Mutating a helical minibinder against a LOG family protein

An arginine projects from a helix of the target, a LOG family protein from Candidatus Onthousia, with a methionine and a leucine to one side and acidic residues to the other. A 63-residue minibinder meets this surface with two helices. All structures and outcomes described here come from computation, not measurement.

Target sequence: MNVGIMCGSRDTASMESRLNNSRAVSEIADMGYTFVMGAGETGSMRDVKEILRENGNMLITVGNKFELDRTNADVKVEVSSTFERAERLYENSDVIIFLDGGTGTMSEFYSFLNNKIETNDDKTKLVLYNKEGYYNKVIDDLKRRYKEGLTDNTLKCFKEVKSPLELREHLEKVENKLNNVEERSKVR

Starting binder sequence: DKKVKQGLKEIRKIYDDAMEEALEKLKKSSLEEQKKVYDAISEGMKKTIADYLKKAEEEKKKQ

Folding the sequences together gives this model.
């Protein structure tokens, strides 16, 4: 199963946010997944990749040539724009986890959320890691937009998890669903 | 390799718990002070993990 991880890239991010991101990834790094990330080697993007490398995970990175030349990854996907980066991250992932991050992380979340709605994609799973209410304001804004008739019910298009253990349990469920769909396709 | 991955998870939990406690005590401190403590604990963790992985590799060579 391919697991996308979206997180902040700033070394100036709060140490609590960097710790929360690291705890989340530490919980799932032993599950034998392939991971998909942006190629950056700063802030949580560096912290997370260190955990993944320590556990011997297959790592796919997406970025420009400058970033890719400075990243140690098993597969490197070169892109020339932020839109292409988002598309490559989305299409290479079965499930995408959003950890604490900045505007780039939020841009990806809204882009993928909107793409799921517009294309009726129920295969790519989105997971919002809402430890200590980090994403509460985002969820509240989505509820308000739905209540005002400005969007579909986007809350059904992602899973909210609030702890490393909940994240692990949800990924097990996603993996089991993916295996069952694959088995049915082979029979038919 | 499952035993090695479980050991890594246990080592990281110990250091992450210590980090959380330290950052809570420094909650009202500057980001610079928090970063110094974060970096110090992270450096200790990296050294412990490196030693752990080296031992695991040496054990594998004996087999």
């Amino acid at each position: 199963m391919n697991v996308g991880i979206m997180c902040g890239s700033r070394d100036t991010a709060s140490m609590e946010s960097r710790l929360n991101n690291s705890r989340a990834v530490s919980e799932i790094a032993d599950m034998g997944y392939t991971f998909v990330m942006g190629a950056g080697e700063t802030g949580s993007m560096r912290d997370v990749k260190e955990i993944l490398r320590e556990n011997g995970n297959m790592l796919i990175t997406v970025g420009n040539k400058f970033e890719l030349d400075r990243t140690n990854a098993d597969v490197k996907v070169e892109v020339s724009s932020t839109f292409e980066r988002a598309e490559r991250l989305y299409e290479n992932s079965d499930v995408i986890i959003f950890l604490d991050g900045g505007t780039g992380t939020m841009s990806e979340f809204y882009s993928f959320l909107n793409n799921k709605i517009e294309t009726n994609d129920d295969k790519t799973k989105l997971v919002l890691y809402n430890k200590e209410g980090y994403y509460n304001k985002v969820i509240d804004d989505l509820k308000r937009r739905y209540k005002e008739g400005l969007t579909d019910n986007t809350l059904k298009c992602f899973k909210e998890v609030k702890s490393p253990l909940e994240l692990r349990e949800h990924l097990e469920k996603v993996e089991n669903k993916l295996n069952n769909v694959e088995e049915r396709s082979k029979v038919r | 390799d499952k035993k090695v991955k479980q050991g890594l998870k246990e080592i990281r939990k110990i250091y992450d718990d210590a980090m959380e406690e330290a950052l809570e005590k420094l909650k009202k401190s500057s980001l610079e002070e928090q970063k110094k403590v974060y970096d110090a604990i992270s450096e200790g963790m990296k050294k412990t993990i490196a030693d752990y992985l080296k031992k695991a590799e040496e054990e594998k060579k004996k087999q």

Each step mutates the incumbent, the best binder so far. Residues belong to the binder unless identified as the target's.

Step 1. K9D reverses the charge of Lys9, which forms salt bridges from the first helix to target Glu27 and Asp30. The mutation is computed to be strongly unfavorable. No reliable bound arrangement emerges, probably because aspartate repels the acids that lysine attracts.

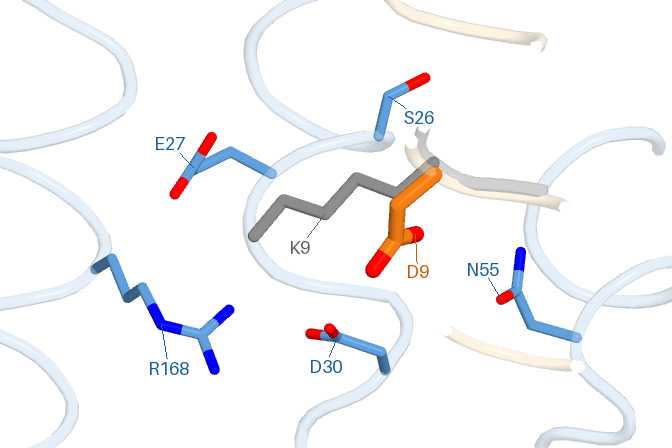
K9D laid onto the earlier pose near target Glu27 and Asp30, with the old side chain gray, the new one orange and target residues blue. The close-ups each come from a single predicted structure, whose polar contacts are dashed; the text counts only contacts that most of the models share.

Step 2. R12Y/D16E replaces Arg12, which lies against target Ile51 and pairs with target Glu54, and Asp16, which touches target Leu19 and Arg23. The pair is computed to be favorable and is carried forward. Tyr12 hydrogen-bonds to target Glu54 and Asn55, while the longer Glu16 adds a salt bridge to target Arg23 and a hydrogen bond to target Ser26. Either mutation could account for the gain.

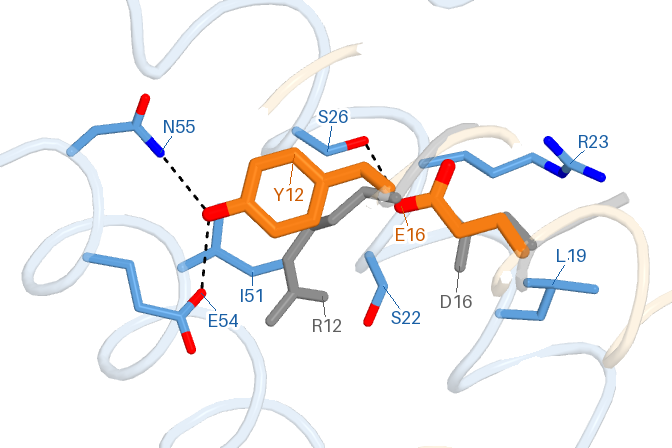
R12Y/D16E with target Arg23, Ser26, Glu54 and Asn55.

Step 3. K9E/M19Q/L23R alters the salt-bridging Lys9 along with Met19 and Leu23, which both rest on target Met15. The result is computed to be highly unfavorable, and the binder cannot be placed with confidence. Charge repulsion and the loss of nonpolar cover are both plausible causes.

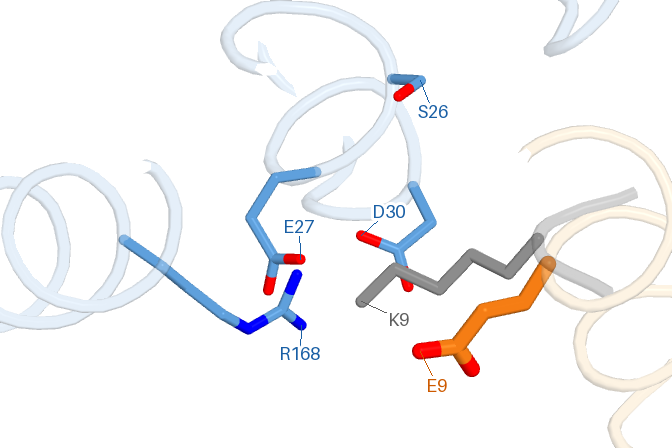
K9E laid onto the earlier pose beside target Glu27 and Asp30.

Step 4. L23F/L31F enlarges Leu23, which contacts target Met15 and Glu16, and Leu31, which reaches target Ser14 from the second helix. This is computed to be very unfavorable. The complex becomes uncertain, perhaps because rigid rings fit poorly where the leucines sit.

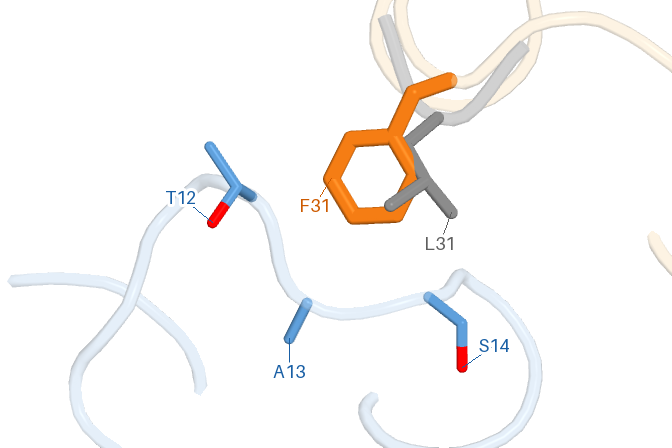
L31F laid onto the earlier pose near target Thr12, Ala13 and Ser14.

Step 5. M19I/Y38L changes Met19 and Tyr38, both against target Met15 and Leu19; the tyrosine also touches target Arg18 and hydrogen-bonds to target Ser22. Together they are computed to be strongly unfavorable, leaving no dependable pose. Leucine lacks tyrosine's reach and hydroxyl, although this step cannot separate the two mutations.

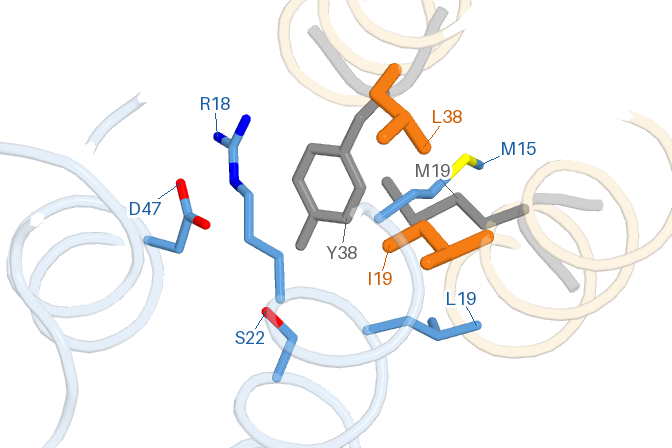
M19I/Y38L laid onto the earlier pose with target Met15, Arg18 and Leu19.

Step 6. Y12F/D17E removes the hydroxyl of Tyr12, a hydrogen-bond partner of target Glu54 and Asn55, and lengthens Asp17, which pairs with target Arg23. The combination is computed to be highly unfavorable. Placement is unreliable, which may reflect lost hydrogen bonds, a displaced carboxylate, or both.

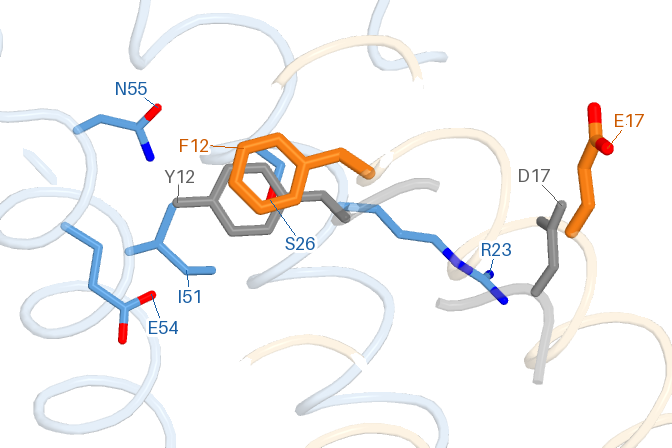
Y12F/D17E with target Arg23, Glu54 and Asn55.

Step 7. K9H/E20Q replaces Lys9, paired with target Glu27 and Asp30, and Glu20, paired with target Arg23. It is computed to be very unfavorable and yields no trustworthy complex. Glutamine is neutral and histidine mostly so, which presumably costs the salt bridges.

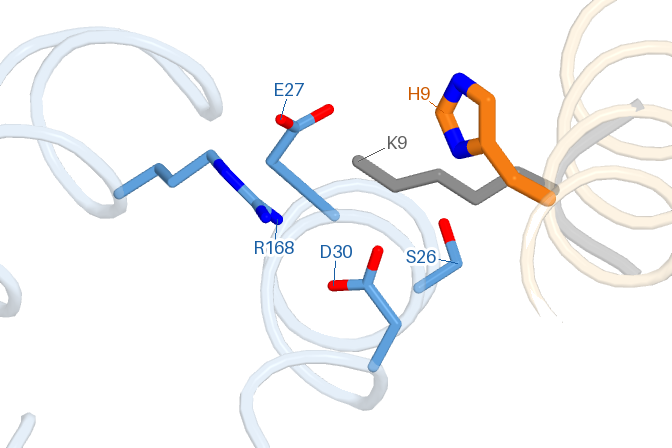
K9H laid onto the earlier pose near target Glu27 and Asp30.

Step 8. L23F/Q34L changes Leu23 and Gln34, both touching target Met15, with the glutamine also hydrogen-bonded to its backbone. The variant is computed to be strongly unfavorable, with its position unresolved. Leucine cannot supply that bond, and Phe23 may crowd the site, as suspected in step 4.

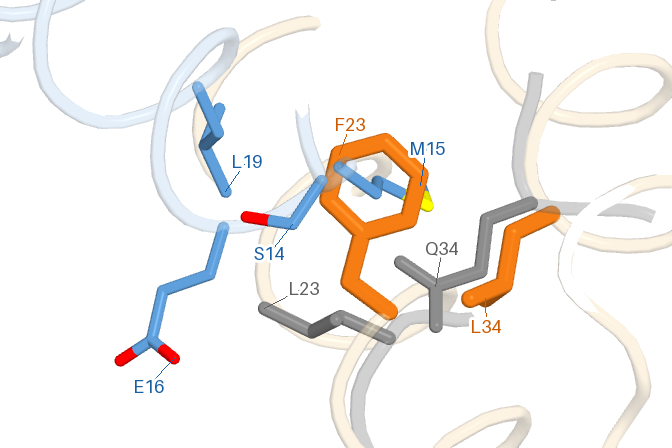
L23F/Q34L laid onto the earlier pose around target Met15 and Glu16.

Step 9. Y12R/E16F/K47A replaces Tyr12, bonded to target Glu54 and Asn55; Glu16, bonded to target Arg23 and Ser26; and Lys47, which has no lasting target contact. Computed to be favorable, this variant becomes the incumbent. Arg12 regains its salt bridge to target Glu54 and hydrogen-bonds to target Ser26 and Asn55. Phe16 lies across target Leu19, Ser22, Arg23 and Ser26. Its broad packing may outweigh the lost glutamate salt bridge, but no mutation is isolated.

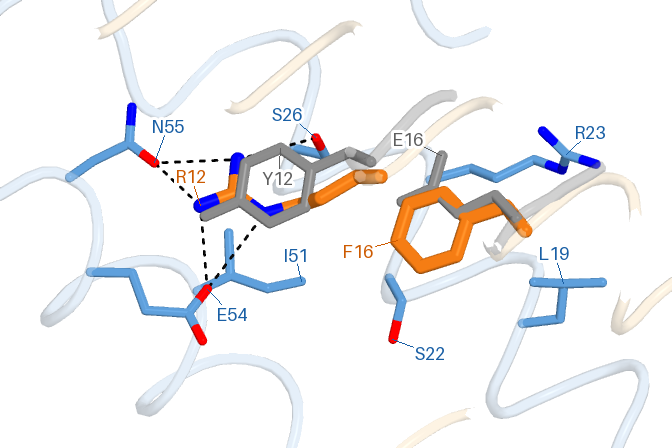
Y12R/E16F with target Leu19, Ser22, Arg23, Ser26, Glu54 and Asn55.

Step 10. K5L replaces Lys5, which leans on target Asp30. The effect is computed to be about neutral, so the incumbent keeps lysine. Leu5 touches target Asp30 and Asn55, suggesting that contact here does not depend on charge.

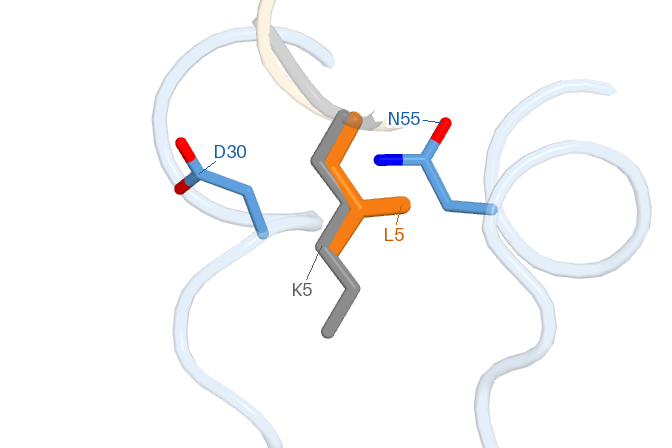
K5L with target Asp30 and Asn55.

Step 11. K9R/F16P/Y38N alters Lys9 at the target's acidic patch and both Phe16 and Tyr38, whose rings meet target Leu19. The set is computed to be highly unfavorable, and no convincing arrangement results. Arginine preserves the charge, so likelier causes are proline disrupting the first helix and the loss of aromatic packing.

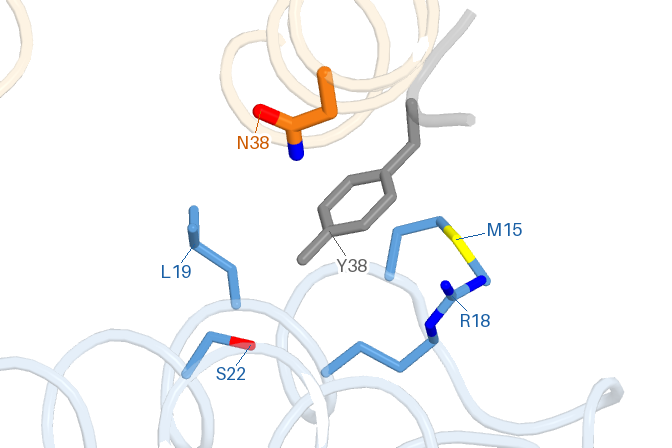
Y38N laid onto the earlier pose near target Met15, Arg18 and Leu19.

Step 12. L31Q/K46A changes Leu31, now against target Thr12, and Lys46, which pairs with target Glu50. This step is computed to be unfavorable. Both new side chains only graze the target, and Arg12 loses its hydrogen bond to target Ser26. Reduced packing and the missing salt bridge may each contribute.

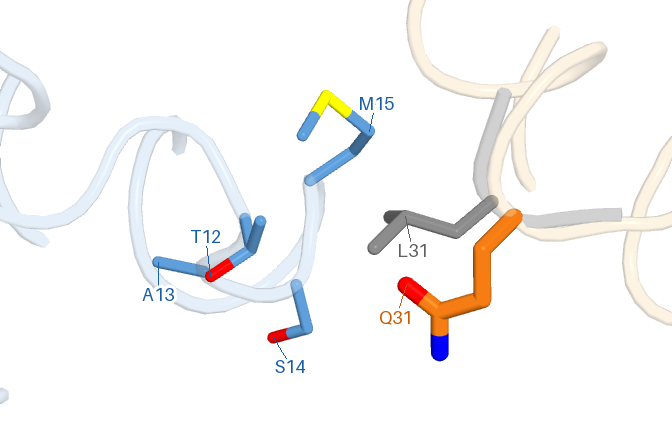
L31Q with target Thr12, Ala13, Ser14 and Met15.

Step 13. M19I puts a branched side chain in place of Met19, which contacts target Leu19. It is computed to be favorable and joins the incumbent. Ile19 keeps that contact and Phe16 loses touch with target Ser26, so the contacts do not explain the gain. The result implicates Y38L in step 5, although the background there differs.

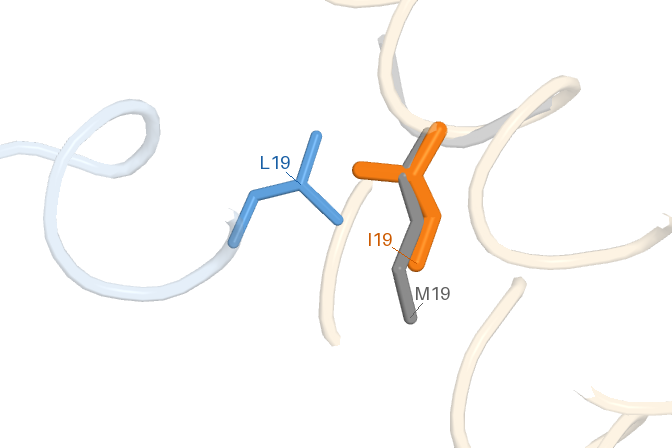
M19I with target Leu19.

Step 14. K9Y/K13P/K35Y replaces the salt-bridging Lys9; Lys13, which just brushes target Arg23; and Lys35, which rests on target Met15 near the like-charged target Arg18. The outcome is computed to be strongly unfavorable. Tyr9 hydrogen-bonds to target Glu27 and Tyr35 to the backbone of target Ala13, but the Lys9 salt bridges disappear, as does packing by Glu20 and Leu31. These losses, perhaps with helix distortion by proline, appear to outweigh the new bonds.

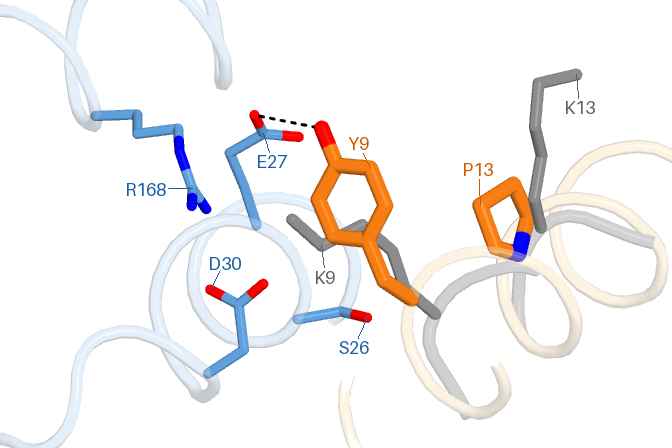
K9Y/K13P with target Ser26, Glu27 and Asp30.

Step 15. R12F/I49V replaces Arg12, bonded to target Ser26, Glu54 and Asn55, and shortens Ile49, which lies against target Glu54. The pair is computed to be very unfavorable, with no credible placement. A likely reason is that phenylalanine can make none of arginine's side-chain hydrogen bonds or salt bridges.

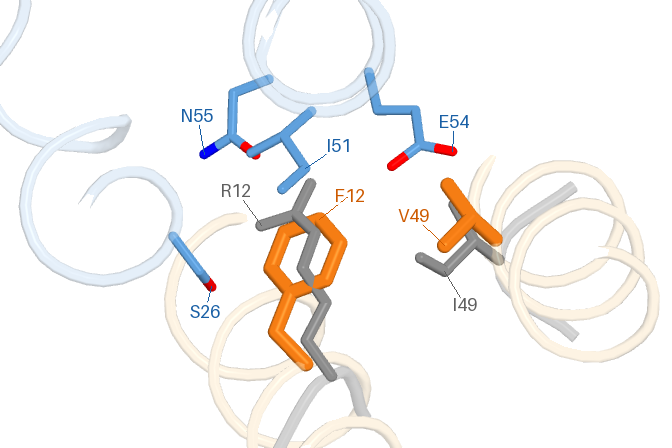
R12F/I49V laid onto the earlier pose with target Ser26, Ile51, Glu54 and Asn55.

Step 16. I49V alone trims the side chain touching target Glu54. It is computed to be roughly neutral and is not retained. Val49 holds the contact and Leu53 joins it, while Arg12 loses its bond to target Ser26. This tolerance points to R12F as the main liability in step 15.

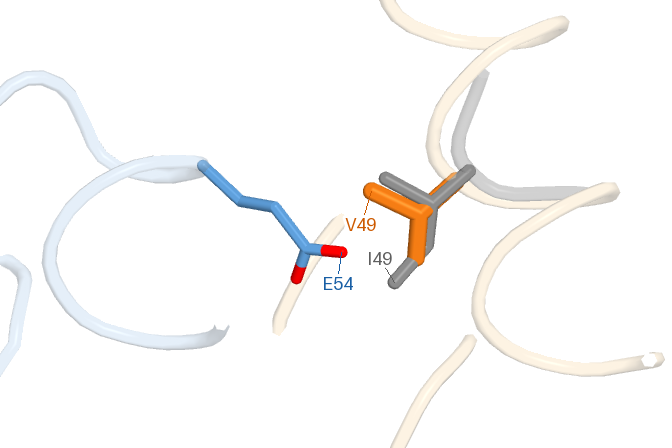
I49V with target Glu54.

Step 17. D17E/Y38L/L53V changes Asp17, paired with target Arg23; Tyr38, set against target Met15, Arg18 and Leu19; and Leu53, which scarcely reaches target Glu54. The mutations are computed to be highly unfavorable, and the bound geometry is uncertain. Losing the tyrosine is a probable cause, though D17E also features in the setback of step 6.

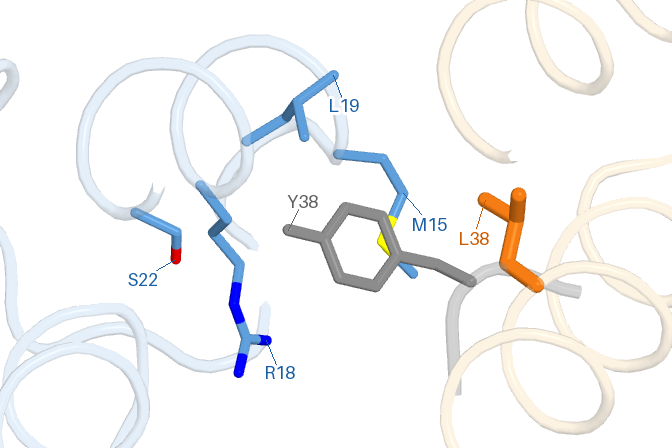
Y38L with target Met15, Arg18, Leu19 and Ser22.

Step 18. L31E/Y38M/D39E replaces the same Tyr38 together with Leu31, on target Thr12 and Met15, and Asp39, paired with target Arg18. This is computed to be strongly unfavorable. Met38 reaches only target Met15, and neither glutamate holds a steady contact, suggesting that the second helix loses much of its modelled grip.

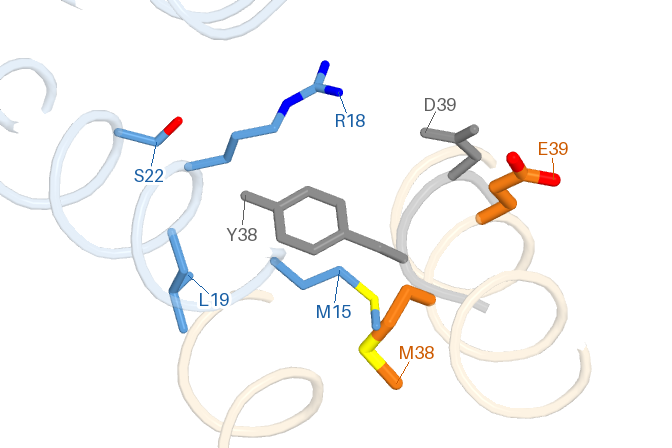
Y38M/D39E with target Met15, Arg18 and Leu19.

The best design overall is the incumbent from step 13, which differs from the start by D16F/M19I/K47A. It is computed to be far more favorable than the starting binder, and its interface is predicted with confidence.

Final binder sequence: DKKVKQGLKEIRKIYFDAIEEALEKLKKSSLEEQKKVYDAISEGMKATIADYLKKAEEEKKKQ

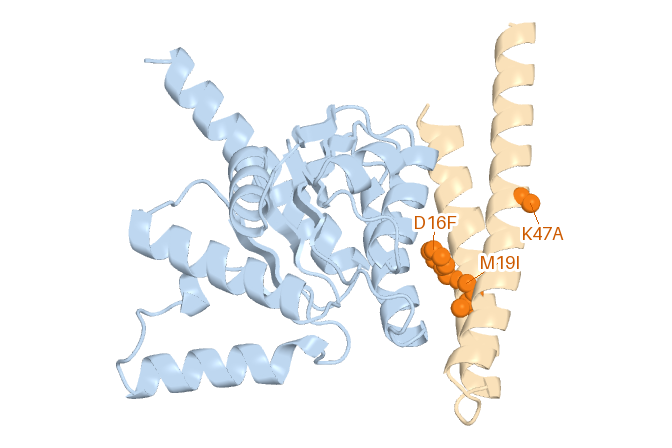
The final complex, with the target pale blue, the binder pale orange and side chains that differ from the start as orange spheres.

The predictions favor nonpolar packing around target Met15 and Leu19, bordered by complementary charges. The packing comes from aromatic Phe16 and Tyr38, branched Ile19, and leucines at positions 23 and 31; among these, only the benefit of Ile19 is shown in isolation. Position 9 favors a positive side chain facing target Glu27 and Asp30. Position 12 favors a long hydrogen-bonding one, arginine or tyrosine, reaching target Glu54 and Asn55. The favored design also keeps Asp17 and Glu20 at target Arg23, Asp39 at target Arg18, and Lys46 at target Glu50, while positions 5 and 49 tolerate leucine and valine respectively.

The clearest thing to avoid is an acid at position 9. Combined mutations also argue, less directly, against neutral residues there, phenylalanine at 12 or 23, smaller nonaromatic residues at 38, polar residues at 31, and proline within the first helix.